Q: A tyrosine sits on a helix beside an exposed strand of my target, a bacterial inorganic diphosphatase. How does an 89-residue minibinder meet that site?

Target: MIYKWYDEISNSDEITQGDLIFDCNIPILNSGVYETIISEEHTVEEPIDVKRVNVIVLSQACDIKNEKIDSIVLCPVFPLKQLSSINSYYKSKDGRESLRQGKEPAFHLLNNYENSNLNFPYSVVEFHRIYALPKEYLKSSLVRIDQRLRLLPPYREHLAQAFARYFMRVGLPLDIDRDAIKSL

Starting binder: SEEIERLLEEEDYLQIVNLLSEEEIQELLQELFNQGNLKALIMTAATFALFYDDDYVIFKLDKGWEIEVYKVEDDGEGITYMARVEKVN

Backbone model:
Amino acid sequence: MIYKWYDEISNSDEITQGDLIFDCNIPILNSGVYETIISEEHTVEEPIDVKRVNVIVLSQACDIKNEKIDSIVLCPVFPLKQLSSINSYYKSKDGRESLRQGKEPAFHLLNNYENSNLNFPYSVVEFHRIYALPKEYLKSSLVRIDQRLRLLPPYREHLAQAFARYFMRVGLPLDIDRDAIKSL
Amino acid sequence: SEEIERLLEEEDYLQIVNLLSEEEIQELLQELFNQGNLKALIMTAATFALFYDDDYVIFKLDKGWEIEVYKVEDDGEGITYMARVEKVN
């Protein structure tokens, strides 16, 4: 059986696990010097920068639906060609095959989706950068966006497994003392 | 509230805007202005504009002061807002 990779989702539908949100507004934390004293003779002006990033929802569907979480976990998504332009290893056939086989722990390859209205090229999810944003903030951002893609089972679950493996690469040499914890 | 005070200490302005109504945001901005907490004033107002994807917001403050937030740049890679605090009259 051939599984469909994506559904096209209207901006009015609820956000869930596997949703690709295009051009999501990510505020950039700036370290700046602010005046702590307001003077009637001075106008204070400060720029605030916001970056637009494609992201995919990693939070579990049931946690979002049951409102068990305050913020939704997201990771950035980049075209494979963009990754290749930055890191020459991924220009090679071996590097691209390693991505396809899931052997690159920091990245997860996503299939393309291209039609007359939407061009989503082969892309990678990057686990090194993780965002956490309120659901209502994401919903307000969607008003600007025509539609999103939803990664479908089983590929949604493959992504979730890759994300979990990113954190599970090493074991602990010693376990936490059971008796010490019990005596708290 | 203690929750809002904690969020201000954490500089979690997205969650502050998420939890408060526009009327409550106005009240918070006035309180931050009265305290002279310029950073929190600017960041809360700017985050409000970002949260609702507004091109322009304005909040009136005591003694003829105001804070404005407006987009100065909006392209395919990002947005720059300008937050301006000034006395109008």
């Amino acid at each position: 059986m051939i599984y469909k990779w994506y559904d096209e989702i209207s901006n009015s539908d609820e956000i869930t696990q596997g949703d690709l949100i295009f051009d999501c507004n990510i505020p950039i934390l700036n370290s700046g010097v602010y005046e702590t004293i307001i003077s009637e003779e001075h106008t204070v002006e400060e720029p605030i920068d916001v970056k637009r990033v494609n992201v995919i929802v990693l939070s579990q569907a049931c946690d979002i639906k049951n409102e068990k979480i305050d913020s939704i976990v997201l990771c950035p998504v980049f075209p494979l060609k963009q990754l290749s332009s930055i890191n020459s290893y991924y220009k090679s056939k071996d590097g691209r095959e390693s991505l396809r086989q899931g052997k690159e722990p920091a990245f997860h390859l996503l299939n393309n989706y291209e039609n007359s209205n939407l061009n989503f090229p082969y892309s990678v999810v990057e686990f090194h950068r993780i965002y956490a944003l309120p659901k209502e903030y994401l919903k307000s951002s969607l008003v600007r966006i025509d539609q999103r893609l939803r990664l479908l089972p089983p590929y949604r679950e493959h992504l979730a497994q890759a994300f979990a493996r990113y954190f599970m690469r090493v074991g602990l040499p010693l376990d936490i003392d059971r008796d010490a914890i019990k005596s708290l | 509230s203690e929750e809002i005070e904690r969020l201000l200490e954490e500089e979690d302005y997205l969650q502050i805007v998420n939890l408060l109504s526009e009327e409550e945001i106005q009240e918070l901005l006035q309180e931050l202005f009265n305290q002279g907490n310029l950073k929190a004033l600017i960041m809360t107002a700017a985050t409000f504009a970002l949260f609702y994807d507004d091109d322009y917001v304005i909040f009136k403050l005591d003694k003829g002061w105001e804070i404005e937030v407006y987009k100065v740049e909006d392209d395919g890679e990002g947005i720059t807002y300008m937050a301006r605090v000034e006395k109008v009259n």

A: The structures and binding effects here are all computed, and none is measured. The tyrosine is the target's Y137, contacted by the binder's helical residues L14, L50 and F51. Alongside, the binder's third strand pairs with the target's V44 to V50 through backbone hydrogen bonds. Each mutant of the binder is compared with its parent, the best design so far.

Q: Do D53R and A83V favour or disfavour binding?

A: They favour it in the prediction, so this mutant becomes the parent. Loop residue D53 forms a salt bridge with the target's R144, whereas R53 lies against S140 and R144 despite the like charge. In the third strand, V83 keeps the backbone bond to the target's E46. Added packing may outweigh the lost bridge, but neither mutation can be credited alone.

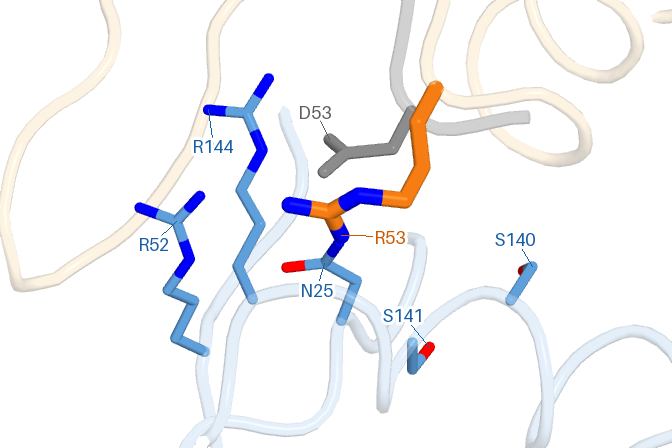
D53R near the target's S140 and R144, with the old side chain gray, the new one orange and target residues blue. The close-ups each come from a single predicted structure, whose polar contacts are dashed; the discussion ignores those that don't recur across predictions.

Q: Do E73R and G76P make it bind better?

A: Yes, predicted binding goes up, and both carry forward. In the second strand, E73 has no stable target contact, while R73 grazes the target's D49 and V50. Loop position 76 only brushes the target's R52 either way. Arginine may suit the acidic D49, and proline may stiffen the loop, but such faint contacts explain little.

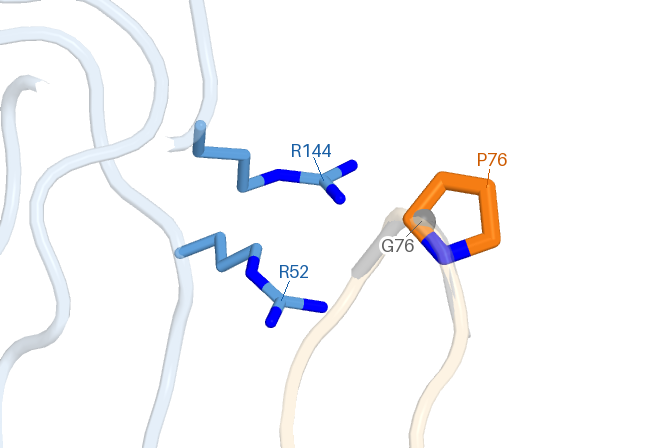
G76P with the target's R52 and R144.

Q: What do L50H and Y81L do to binding?

A: They weaken it greatly in the model, so the parent stays. The binder's L50, on the fourth helix, nestles against the target's N25, P27, V50 and Y137, a patch that histidine hardly reaches. In the third strand, L81 keeps the backbone bond to the target's I48 but loses tyrosine's packing against V50. The binder's L14, F51 and R53 also lose contacts. This largely nonpolar patch probably needs close hydrophobic cover.

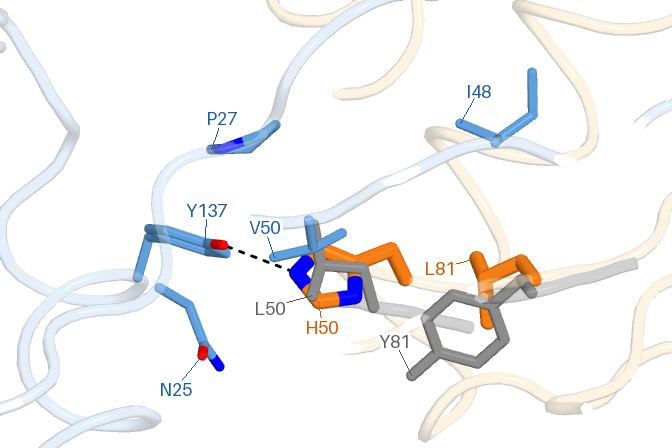
L50H and Y81L with the target's N25, P27, I48, V50 and Y137.

Q: How does a mutant with F51Y and R84K compare with the parent?

A: It is predicted to underperform. On the fourth helix, Y51 still meets the target's Y137 but loses E136. In the third strand, K84 stays against the target's T43 and E45 without arginine's salt bridge to E45, perhaps because lysine is shorter. Either loss could outweigh a new contact between the binder's M43 and the target's I48.

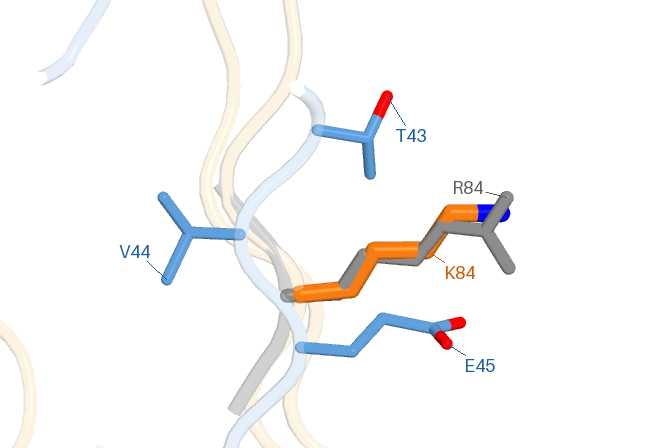
R84K with the target's T43, V44 and E45.

Q: Do Y70L and R73M make this a better binder?

A: No, a worse one, as modelled. In the second strand, Y70 lightly touches the target's E45, and R73 its D49 and V50; neither replacement holds a contact. The binder's I79 shifts its packing from the target's R52 to V50, and R53 loses the target's V143. Removing a positive charge near D49 may contribute.

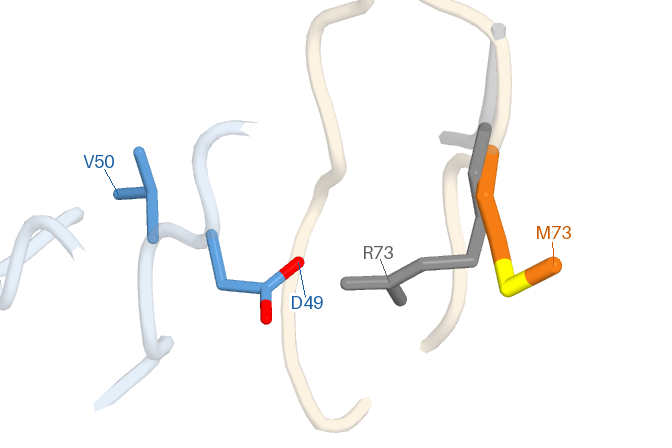
R73M with the target's D49 and V50.

Q: What should I expect from G78I and V85A?

A: Expect weaker binding, most likely. Both lie in the third strand. Position 78 only skims the target around V50 and R52 before and after, and A85 retains the backbone bond to the target's V44. The contacts give no clear reason for the decline.

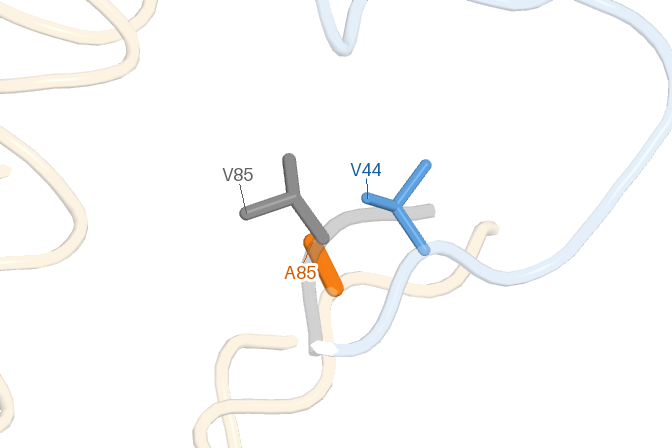
V85A beside the target's V44.

Q: Are E77S and V83R favourable for binding?

A: They are predicted to disfavour it strongly. In the parent, loop residue E77 and strand residue V83 make backbone bonds with the target's R52 and E46, respectively. The mutant cannot be placed reliably on the target, so its contacts are unknown. A long, charged side chain may fit poorly at 83, where alanine and valine are accommodated.

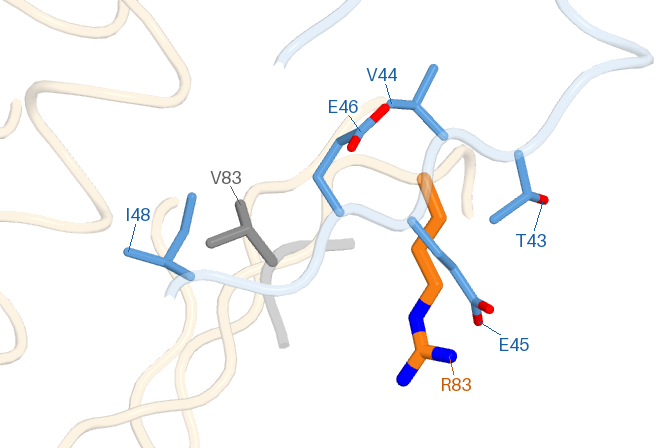
V83R, laid onto the parent's pose, near the target's V44, E46 and I48.

Q: Does binding improve with F51S and R53K?

A: No, computed binding is far worse. F51 rests against the target's E136 and Y137, whereas the small serine only grazes Y137 and S140. In this parent, R53 lies along the target's S140 and V143, but lysine finds no lasting contact. Both mutations uncover the target's helix, which plausibly explains the drop.

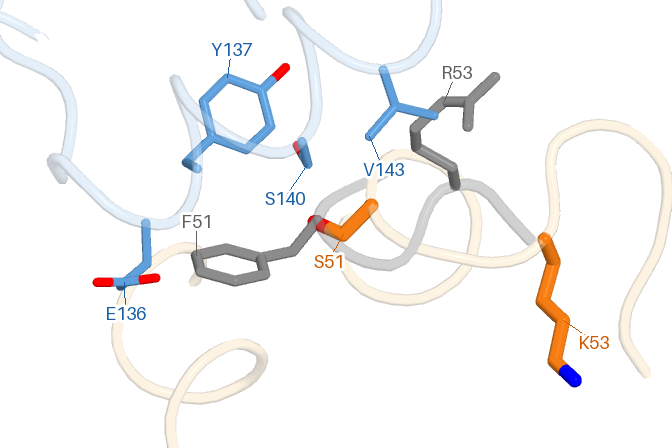
F51S and R53K with the target's E136, Y137, S140 and V143.

Q: What is the effect of R53D and G78S?

A: They weaken predicted binding. D53 regains its salt bridge with the target's R144 but gives up packing against S140 and V143. S78 makes the same faint contacts as glycine, and the binder's K71 now sits near the target's like-charged R52. This again suggests that arginine suits 53 better than aspartate, though losing glycine at 78 could also matter.

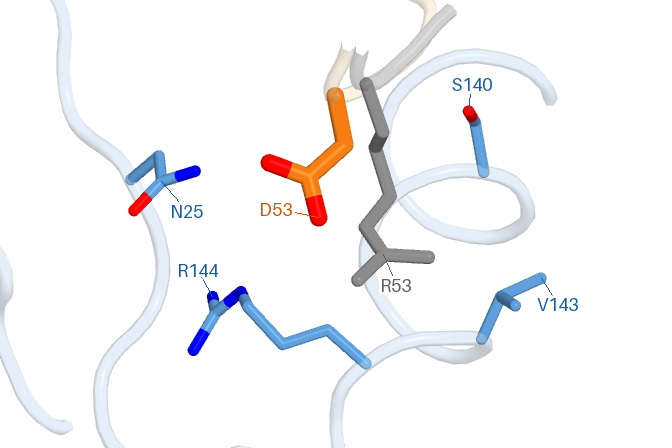
R53D with the target's S140, V143 and R144.

Q: How do G78D and V85I fare against the parent?

A: The prediction puts them far behind it. The parent's G78 skims the target's V50, K51 and R52, and its V85 pairs with the backbone of the target's V44. No dependable bound arrangement emerges for the mutant, so contacts cannot show which mutation is responsible.

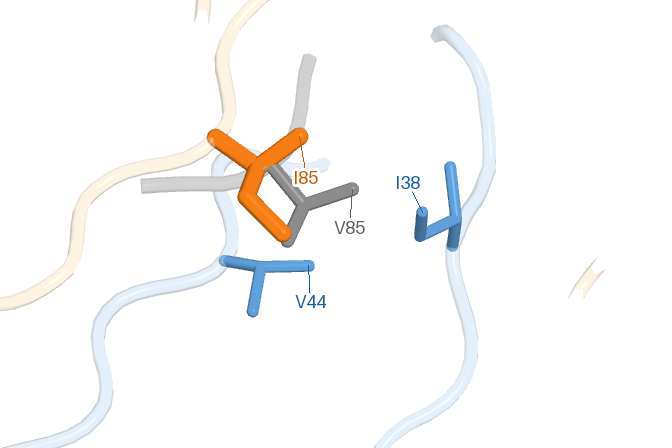
V85I with the target's I38 and V44.

Q: Is the binder better with K39F and K87N?

A: No, it is modelled as much worse. On the fourth helix, K39 has no persistent contact in this parent, and phenylalanine only brushes the target's Y34. In the third strand, K87 packs and forms a salt bridge with the target's E40, while asparagine merely grazes H42. The binder's L14 and I42 lose packing too. The missing charge pair is one plausible cause.

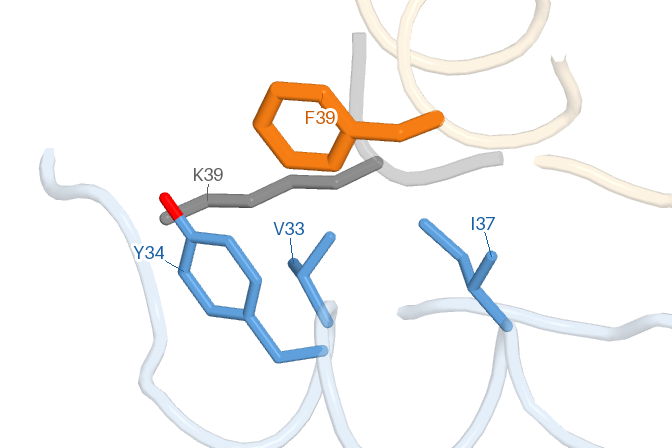
K39F with the target's V33, Y34 and I37.

Q: What would A46S and E77R be likely to do?

A: Expect binding to weaken. On the fourth helix, S46 sits against the target's I48 as alanine does, and R77 keeps the backbone bond to the target's R52. The unchanged contacts leave the cause open, though a hydroxyl beside nonpolar I48 or a positive charge near R52 could be costly.

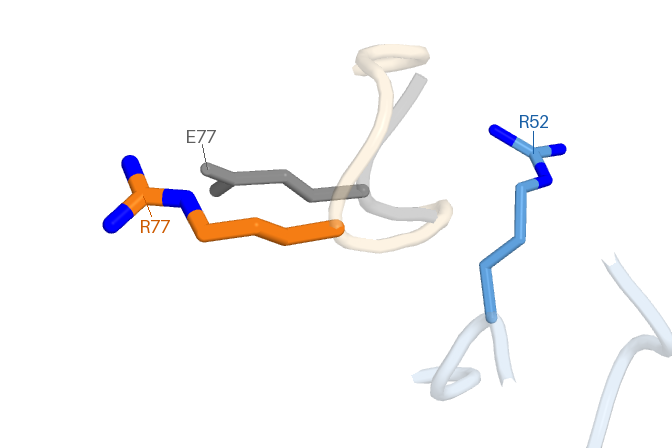
E77R beside the target's R52.

Q: Do F51R and P76W help or hinder binding?

A: They hinder it severely in the model. R51 keeps contact with the target's Y137 and hydrogen-bonds to S140, but loses E136, while the binder's R53 loses the target's V143. W76, like proline, only brushes the target's R52. A hydrogen bond may be a poor exchange for phenylalanine's ring, and the loop may also miss proline's rigidity.

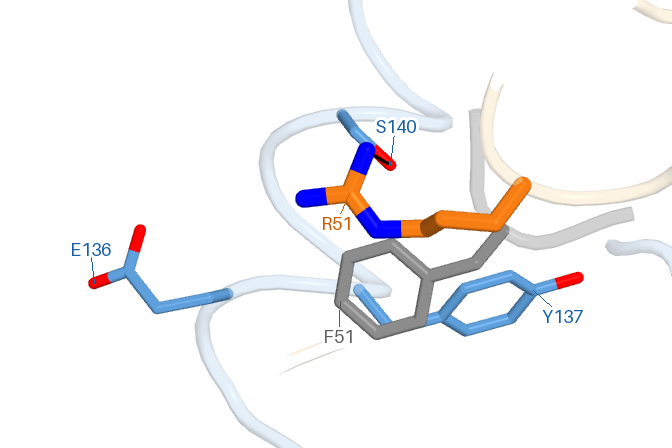
F51R with the target's E136, Y137 and S140.

Q: Does it bind better with K39M and W65H?

A: No, it is predicted to bind worse. M39 gains only a glancing contact with the target's V33. In the second strand, W65 covers the target's loop residues I38, S39 and E40, which the smaller histidine fails to hold. The binder's I42 also loses the target's I48. Tryptophan's broad ring may be needed to span that loop.

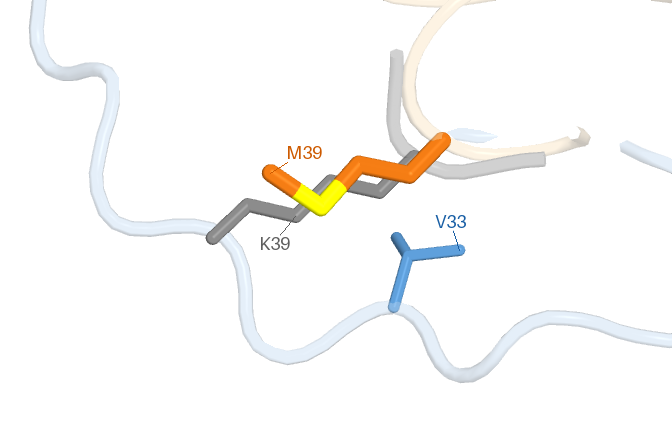
K39M beside the target's V33.

Q: What happens to binding with V83E and E86R?

A: It weakens sharply in the prediction. E83 keeps the backbone bond to the target's E46, but may bring two negative charges together. Further along the strand, R86 stays against the target's T43 without glutamate's hydrogen bond. The binder's L14 and F33 lose packing, although its L50 gains the target's I48. Charge of either sign may be unwelcome at 83, but no mutant isolates it.

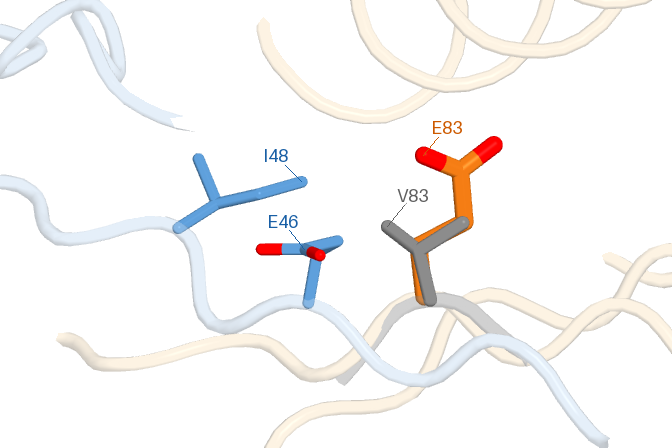
V83E with the target's E46 and I48.

Q: How do D54E and I79L compare with the parent?

A: They are predicted to outperform it, and both are kept. Loop position 54 has no settled target contact with either acid. In the third strand, L79 retains the backbone bond to the target's V50 and moves its packing from R52 to V50. The binder's T80 gains the target's P47, while Y81 loses V50. Leucine may fit this nonpolar spot better, but I79 shifts similarly in the poorer Y70L and R73M mutant, so the shift alone does not explain the gain.

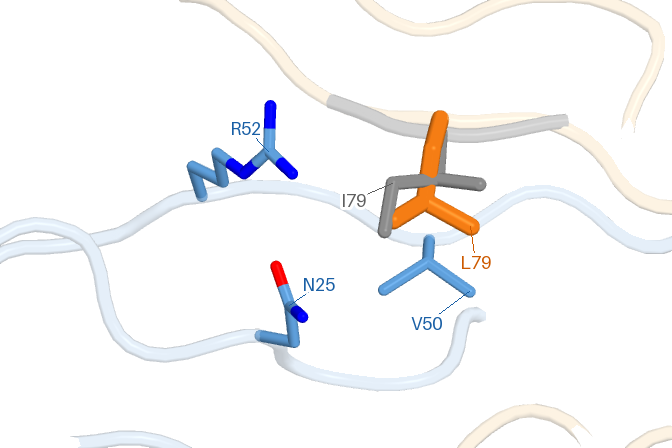
I79L with the target's N25, V50 and R52.

Q: Which design is best overall?

A: The one carrying D53R, D54E, E73R, G76P, I79L and A83V. It is predicted to bind far better than the start, with a confidently modelled interface.

Final binder: SEEIERLLEEEDYLQIVNLLSEEEIQELLQELFNQGNLKALIMTAATFALFYREDYVIFKLDKGWEIEVYKVRDDPEGLTYMVRVEKVN

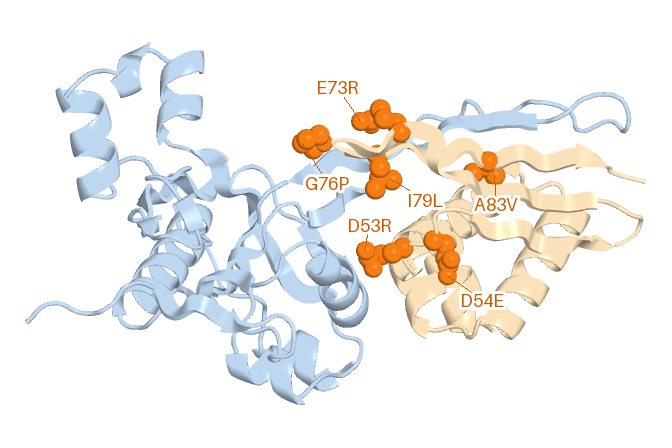
The final complex, with the target pale blue, the binder pale orange and side chains that differ from the start as orange spheres.

Q: So what does this target want from a binder?

A: The predictions favour a strand paired with the target's V44 to V50, backed by hydrophobic side chains. On the binder, that means L14, L50 and F51 around the target's Y137, a small nonpolar A46 against its I48, L79 against its V50, and a large aromatic W65 over its I38 loop.

Around that core, they favour the binder's R84 and K87 bridging to the target's E45 and E40, E86 hydrogen-bonding to its T43, and the long R53 lying against its helix. The binder's R73 and P76 are favoured as a pair, despite little direct contact.

Because the mutations come in pairs, each single-position preference is an inference. With that caution, the predictions argue against polar replacements at binder positions 46, 50 and 51, charge at 83, a smaller ring at 65, losing the salt bridges at 84 and 87, and replacing E77, G78 or V85.